The binder covers a mostly helical surface of a tail assembly chaperone from Kitasatospora cheerisanensis KCTC 2395, where nonpolar side chains mingle with polar and charged ones. It is a 66-residue minibinder that meets this surface with two helices.

The target sequence, possibly one domain of the protein: MTNTPVSLAGLMQEAEQTYTGLPIELRAGGTATLLNPVMLDDETREHAVELMAALDAADGTSIGDQVDAVRTALVSVADDQDAVHEEIRDWPVPALLLVLQHYMKAVQLGEASSSSS

The starting binder: RSREFFEEILESFSRFAAQFQELYERMLDDDEGSEEELEEAKELLAALFSDFRNFFRDLIDEFLSD

Modelled complex:
């Protein structure tokens, strides 16, 4: 049994491997990640929850407004919100829905992986 | 326990997404019945966003509360 010191950097690396997100390749270059909600800091997580609740209260408007709500939700969980916003602003609706679907699968699988067994 | 719940929401989302994809393709090919198709599209998007919001909220609640 080895006693290894605990560090923030080591714990964050373990958390990133456990609570996986969905990486997005950016046409401008590089990668951004739609983060597992567990990996969001408290302020960002609370903002994302408020945003989704506010967008729900505004539903029943145009299709464009609902599509913008989807884009806003995706941006709200990104590690680089400006980069993701710029990347997805011109994605067609089917692509936005597919990336949401992949995100839900990725965060669900990450949560299953966190069970120690 | 809660894994089945999240799988059910994801399955619901996937079914609505498939329905939306079929509708989207019809709208691209035929733009004459567009008011009915637009309303159906709005209803499907609302259902999809509701499923995602419920998934997101419940996952946060699972992590933070229990």
């Amino acid at each position: 049994m080895t006693n290894t010191p605990v560090s923030l950097a080591g714990l964050m690396q373990e958390a990133e491997q456990t609570y996986t997100g969905l990486p997005i390749e950016l046409r401008a270059g590089g990668t951004a990640t739609l983060l597992n909600p567990v990996m969001l800091d408290d302020e960002t997580r609370e903002h994302a929850v408020e945003l989704m609740a506010a967008l729900d209260a505004a539903d029943g408007t145009s299709i464009g407004d609902q599509v913008d709500a989807v884009r806003t939700a995706l941006v709200s969980v990104a590690d680089d919100q400006d980069a993701v916003h710029e990347e997805i602003r011109d994605w067609p609706v089917p692509a936005l829905l597919l990336v949401l679907q992949h995100y839900m699968k990725a965060v669900q699988l990450g949560e299953a992986s966190s069970s120690s067994s | 326990r809660s894994r089945e719940f999240f799988e059910e929401i994801l399955e619901s989302f996937s079914r609505f997404a498939a329905q939306f994809q079929e509708l989207y393709e019809r709208m691209l090919d035929d733009d004459e019945g567009s008011e009915e198709e637009l309303e159906e599209a709005k209803e499907l998007l609302a259902a999809l966003f509701s499923d995602f919001r419920n998934f997101f909220r419940d996952l946060i609640d699972e992590f933070l509360s229990d």

All structures and binding effects here are computed rather than measured, so they may be mistaken. Every mutation is made in the binder, on the best design so far.

## Step 1: Position 56

Phe56, on the binder's second helix, rests against the target's Pro37, Ala48, Met52 and Val77. What does Phe56→Trp do?

Prediction: It is expected to hurt, and is dropped. Tryptophan hydrogen-bonds to the backbone of target Ala48 and reaches Leu51 and Leu55, but leaves Pro37. Binder Phe49 also changes partners, suggesting that the larger ring disturbs nearby packing.

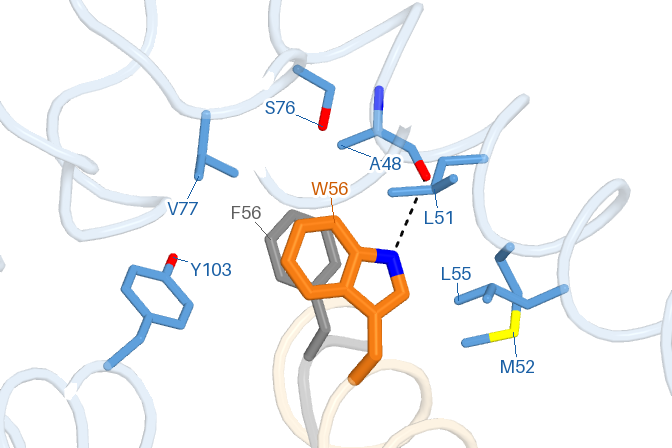
Phe56→Trp near target Ala48, Leu51 and Met52, with the old side chain gray, the new one orange and target residues blue. Throughout, dashed lines are the polar contacts of just the one model drawn; the text goes by what most predictions agree on, which may be fewer bonds.

## Step 2: Position 60

One turn along, Ile60 touches the target's Pro37 and Arg45. How does Ile60→Tyr fare?

Prediction: A large predicted loss, so isoleucine stays. Tyrosine keeps only the Arg45 contact; its long, flat ring probably fits against proline less well than a compact, branched side chain.

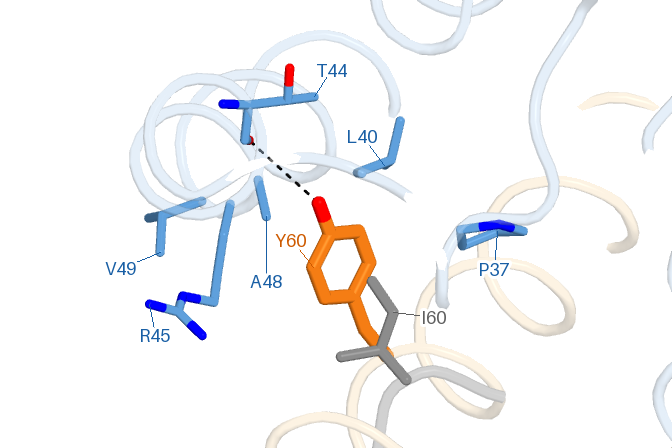
Ile60→Tyr beside target Pro37 and Arg45.

## Step 3: Position 59

Leu59 lies against the target's Pro37, Val107 and Glu111. What follows from Leu59→Tyr?

Prediction: The variant outperforms in silico and becomes the best design so far. Tyrosine gives up Glu111 but keeps Pro37 and Val107, and both touches and hydrogen-bonds to Asn36, in a target loop. A ring with a polar tip seems suited to this border between nonpolar and polar surface.

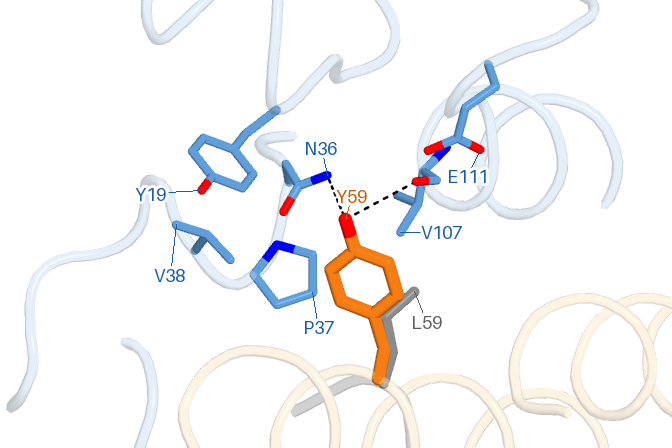
Leu59→Tyr with target Asn36, Pro37 and Val107.

## Step 4: Position 56

With Tyr59 in place, Phe56 contacts the target's Pro37, Leu40, Ala48, Val49, Met52 and Val77. How does Phe56→Trp do here?

Prediction: It underperforms badly in silico and is discarded. The ring reaches target Leu51 and Tyr103 but loses Leu40 and Val49, and forms no hydrogen bond. Burying its ring NH without a partner may be costly.

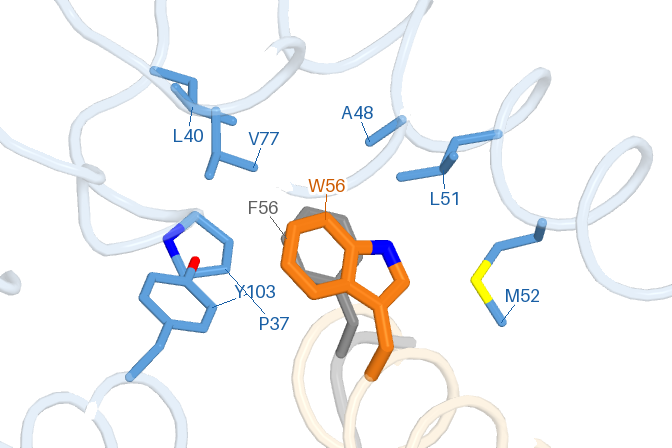
Phe56→Trp among target Leu40, Leu51, Met52 and Tyr103.

## Step 5: Position 20

On the binder's first helix, Phe20 covers the target's Val93 and Leu97. What is the effect of Phe20→Arg?

Prediction: This is expected to hurt greatly, and Phe20 remains. The variant cannot be placed reliably on the target, so its contacts are unknown. A charge is presumably a poor cover for two nonpolar side chains.

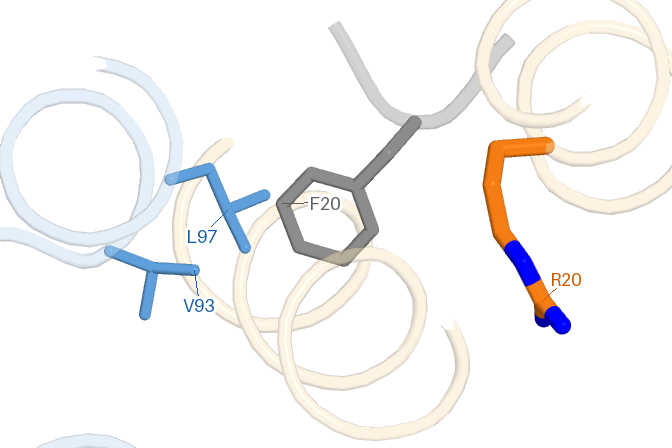
Phe20→Arg, laid onto the earlier design's pose, near target Val93 and Leu97.

## Step 6: Positions 49 and 53

Phe49 touches the target's Met52, Leu55, Asp56, Ala69, Val70 and Ala73, while Arg53 meets its Met52, Ala53 and Asp56. What happens with Phe49→Leu and Arg53→Lys?

Prediction: No clear predicted change, and neither is kept. Leucine sits against target Leu55, Gln66 and Val70, and lysine keeps arginine's partners while forming a salt bridge with Asp56. Both mutations preserve the side chain's general character, which may be enough.

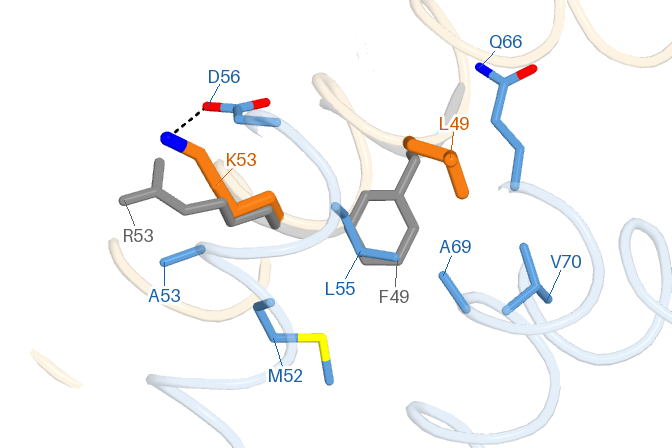
Phe49→Leu and Arg53→Lys with target Leu55, Asp56 and Val70.

## Step 7: Positions 57 and 63

Arg57 has no lasting contact with the target, and Phe63 only grazes the target's Val38. What do Arg57→Leu and Phe63→Gln bring?

Prediction: A predicted gain, and both are carried forward. Leucine finds target Val49, while glutamine settles against Val38 and hydrogen-bonds to Glu111. Each puts an underused position to work, so either or both could be responsible.

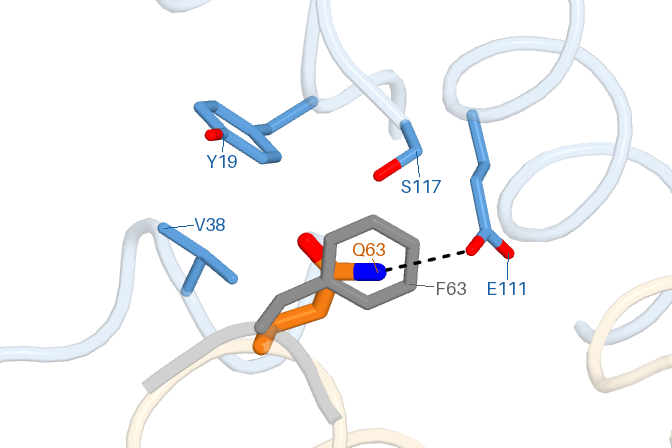
Phe63→Gln beside target Val38 and Glu111.

## Step 8: Positions 45 and 55

Leu45 contacts the target's Ile63 and Leu97, and Phe55 its Met104 and Val107. How do Leu45→Met and Phe55→Met compare?

Prediction: The pair is expected to hurt considerably and is set aside. Binder Met45 touches only target Gln66, and binder Met55 only target Met104. Flexible methionines apparently fail to reproduce the nonpolar packing, though the blame cannot be divided.

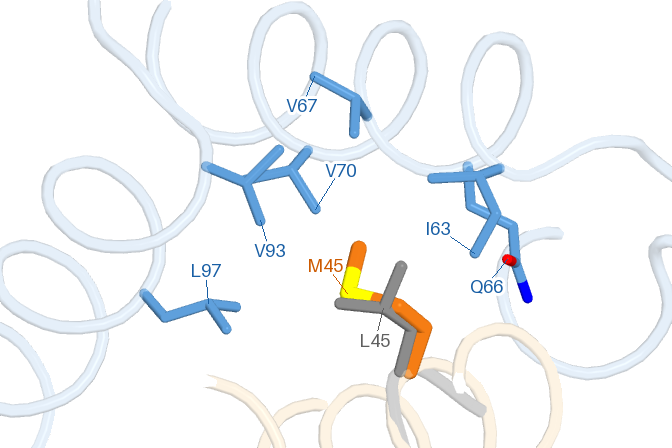
Leu45→Met near target Ile63, Gln66 and Leu97.

## Step 9: Position 56

In the design carrying Leu57, Tyr59 and Gln63, Phe56 touches the target's Pro37, Ala48, Met52, Val77 and Tyr103. What does Phe56→Trp do in this setting?

Prediction: It performs about the same in silico and is not adopted. Tryptophan keeps all these partners, adds target Leu40 and Val49, and hydrogen-bonds to Tyr103. It seems better accommodated than before, but the extra contacts bring no evident predicted benefit.

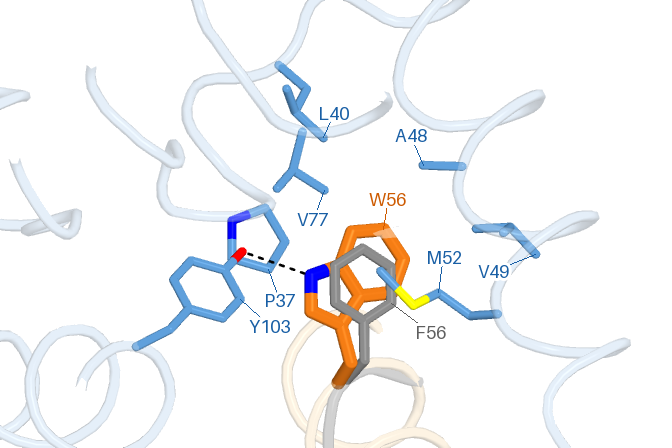
Phe56→Trp with target Leu40, Val49 and Tyr103.

## Step 10: Position 59

Tyr59 hydrogen-bonds to the target's Asn36 and also touches Pro37, Val107 and Glu111. Where does Tyr59→Gln lead?

Prediction: To a large predicted loss, so tyrosine stays. Glutamine retains only target Pro37 and Val107, and binder Gln63 loses its hydrogen bond to target Glu111. Polarity alone seems insufficient without the ring's reach and breadth.

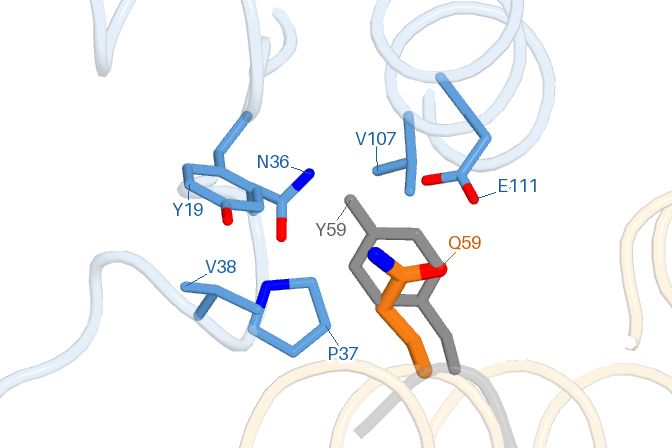
Tyr59→Gln near target Asn36, Pro37 and Val107.

## Step 11: Positions 6 and 60

Phe6 just brushes the target's Gln108, and Ile60 rests on its Pro37 and Arg45. What comes of Phe6→Ala with Ile60→Leu?

Prediction: The variant underperforms by a wide margin in silico and is dropped. No dependable bound arrangement emerges, so contacts cannot explain the result. Position 60 may need isoleucine's shape, or Phe6 may support the binder's own fold.

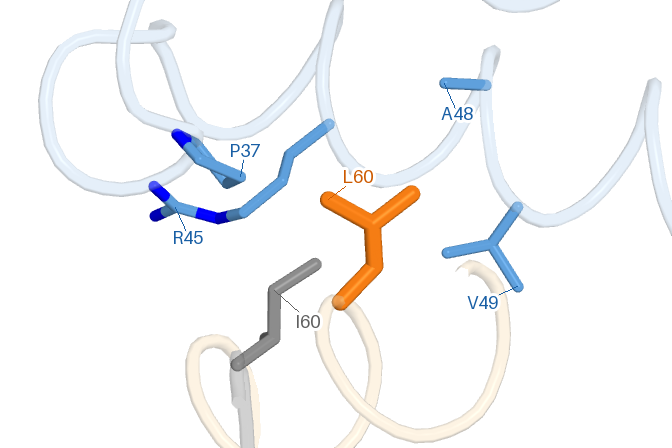
Ile60→Leu near target Pro37 and Arg45.

## Step 12: Positions 49 and 63

Phe49 now touches the target's Gln66 and Val70, while Gln63 meets its Val38 and hydrogen-bonds to Glu111. What about Phe49→Gly with Gln63→Arg?

Prediction: Little predicted difference, and neither is retained. Glycine scarcely reaches target Leu55, arginine lies against Val38 and Glu111 without the hydrogen bond, and binder Arg53 loses its salt bridge to target Asp56. The contacts do not explain why these losses are tolerated.

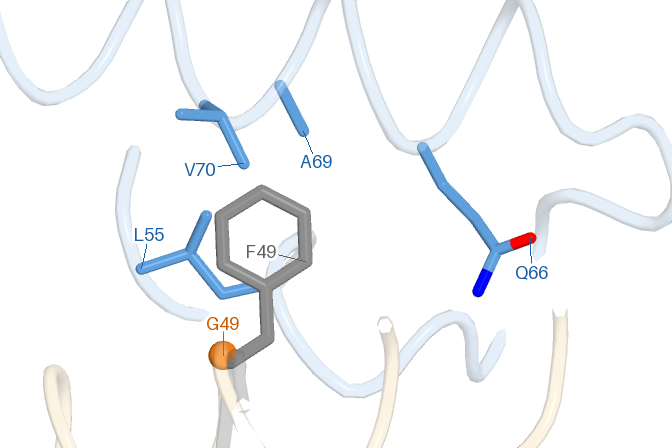
Phe49→Gly near target Leu55, Gln66 and Val70.

## Step 13: Position 53

Arg53 lies along the target's Met52 and Ala53 and forms a salt bridge with its Asp56. What does Arg53→Lys do alone?

Prediction: It is expected to be neutral, and arginine stays. Lysine makes the same contacts, including the salt bridge, so either long, positive side chain appears to serve.

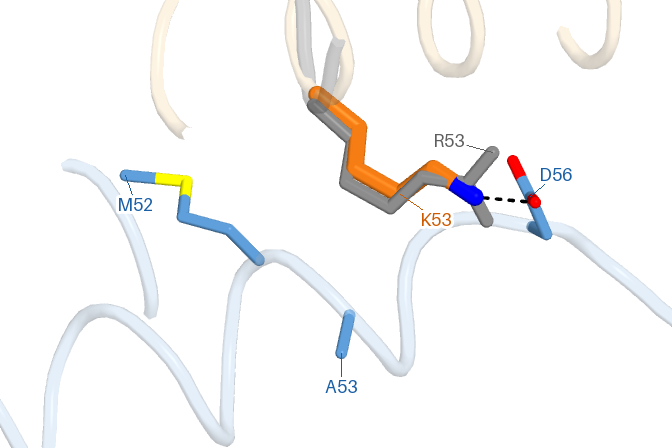
Arg53→Lys with target Met52, Ala53 and Asp56.

## Step 14: Positions 10 and 59

Leu10 contacts the target's Met104 and Lys105; Tyr59 spans its Asn36, Pro37, Val107 and Glu111. How do Leu10→Phe and Tyr59→Lys fare?

Prediction: A steep predicted loss rules the pair out. Phenylalanine adds target Gln101. Lysine forms a salt bridge with Glu111 and a hydrogen bond to Gln108, but abandons Asn36. Losing tyrosine plausibly matters, as in step 10, though the bulkier Phe10 may also contribute.

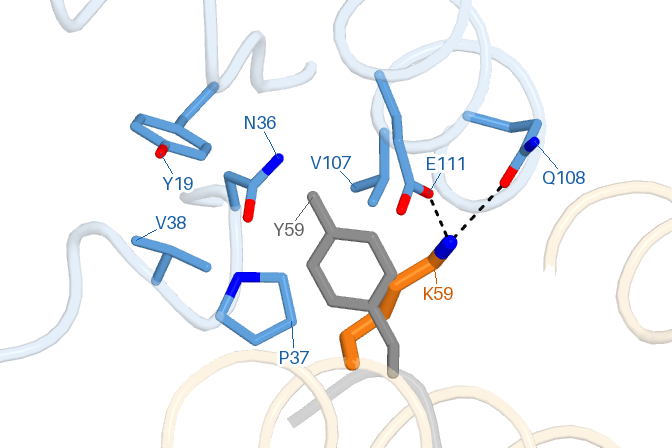
Tyr59→Lys with target Asn36, Gln108 and Glu111.

## Step 15: Positions 10 and 57

Leu10 sits on the target's Met104 and Lys105, and Leu57 on its Val49. What results from Leu10→Ala with Leu57→Arg?

Prediction: Together they are expected to hurt, so both leucines remain. Alanine makes only faint contact with target Met104 and Gln108, and arginine finds no stable partner. Reduced nonpolar contact at either site could account for this.

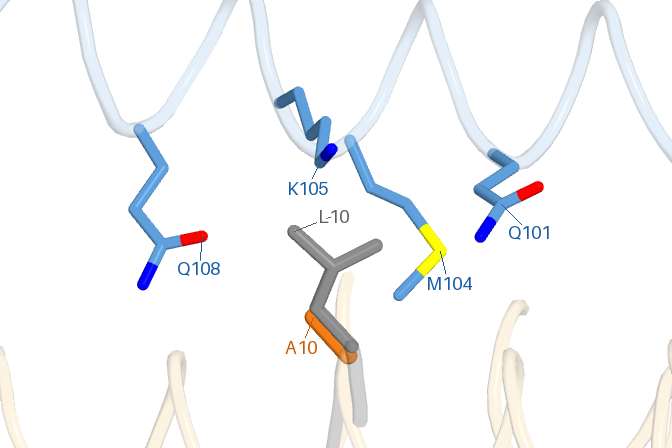
Leu10→Ala near target Met104, Lys105 and Gln108.

## Step 16: Positions 10 and 56

Leu10 touches the target's Met104 and Lys105, and Phe56 its Pro37, Ala48, Met52, Val77 and Tyr103. What do Leu10→Ile and Phe56→Trp do together?

Prediction: The pair outperforms in silico, and both are kept. Isoleucine adds target Gln108, which binder Phe55 now also reaches. Tryptophan repeats its contacts from step 9, including the hydrogen bond to target Tyr103. Since it was neutral alone on this same design, isoleucine probably tips the balance, either by itself or in concert with tryptophan.

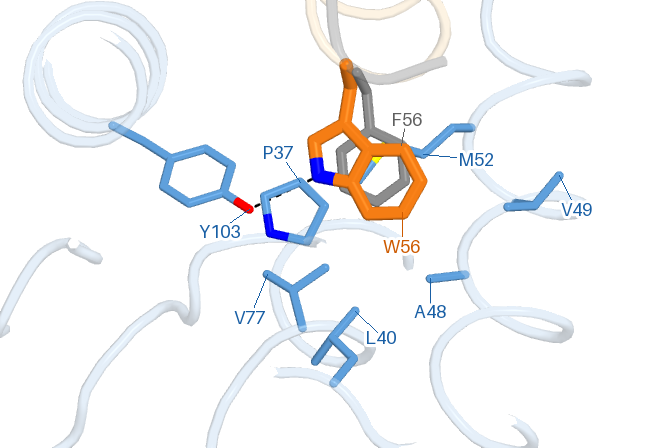
Phe56→Trp among target Pro37, Met52, Val77 and Tyr103.

## What the predictions favor

The best design overall comes from step 16: RSREFFEEIIESFSRFAAQFQELYERMLDDDEGSEEELEEAKELLAALFSDFRNFWLDYIDEQLSD

It carries Leu10→Ile, Phe56→Trp, Arg57→Leu, Leu59→Tyr and Phe63→Gln. Its modelled interface is confident, and it shows a large predicted gain over the start.

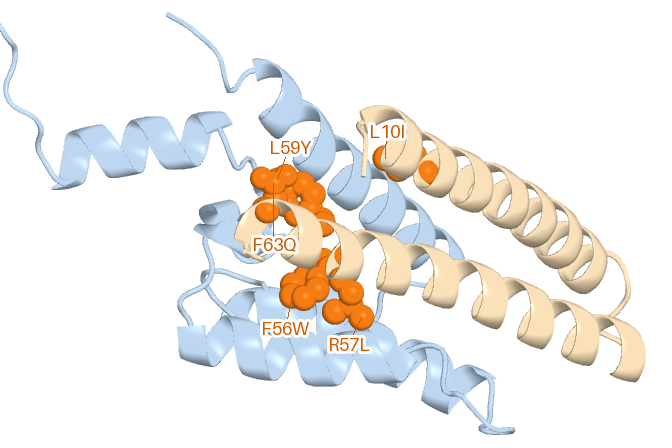
The final complex, with the target pale blue, the binder pale orange and side chains that differ from the start as orange spheres.

The predictions favor a nonpolar core. Binder Phe20 covers target Val93 and Leu97, while binder Phe13 and Phe52, never varied, join Phe55 around target Met104. Binder Leu45 on target Ile63 also appears worth keeping. Position 10 suits a medium aliphatic side chain, and position 60 favors isoleucine against target Pro37 and Arg45. Position 56 takes an aromatic ring, with tryptophan tolerated in the designs where it hydrogen-bonds to target Tyr103.

Around that core, the predictions favor binder Tyr59 bonding to target Asn36, and the pairing of Leu57 on target Val49 with Gln63 reaching target Glu111. Binder position 53 accepts arginine or lysine opposite target Asp56, and position 49 appears forgiving.

They argue against arginine at binder position 20, tyrosine at 60, methionines at 45 and 55 together, and trading the ring of Tyr59 for a flexible polar side chain.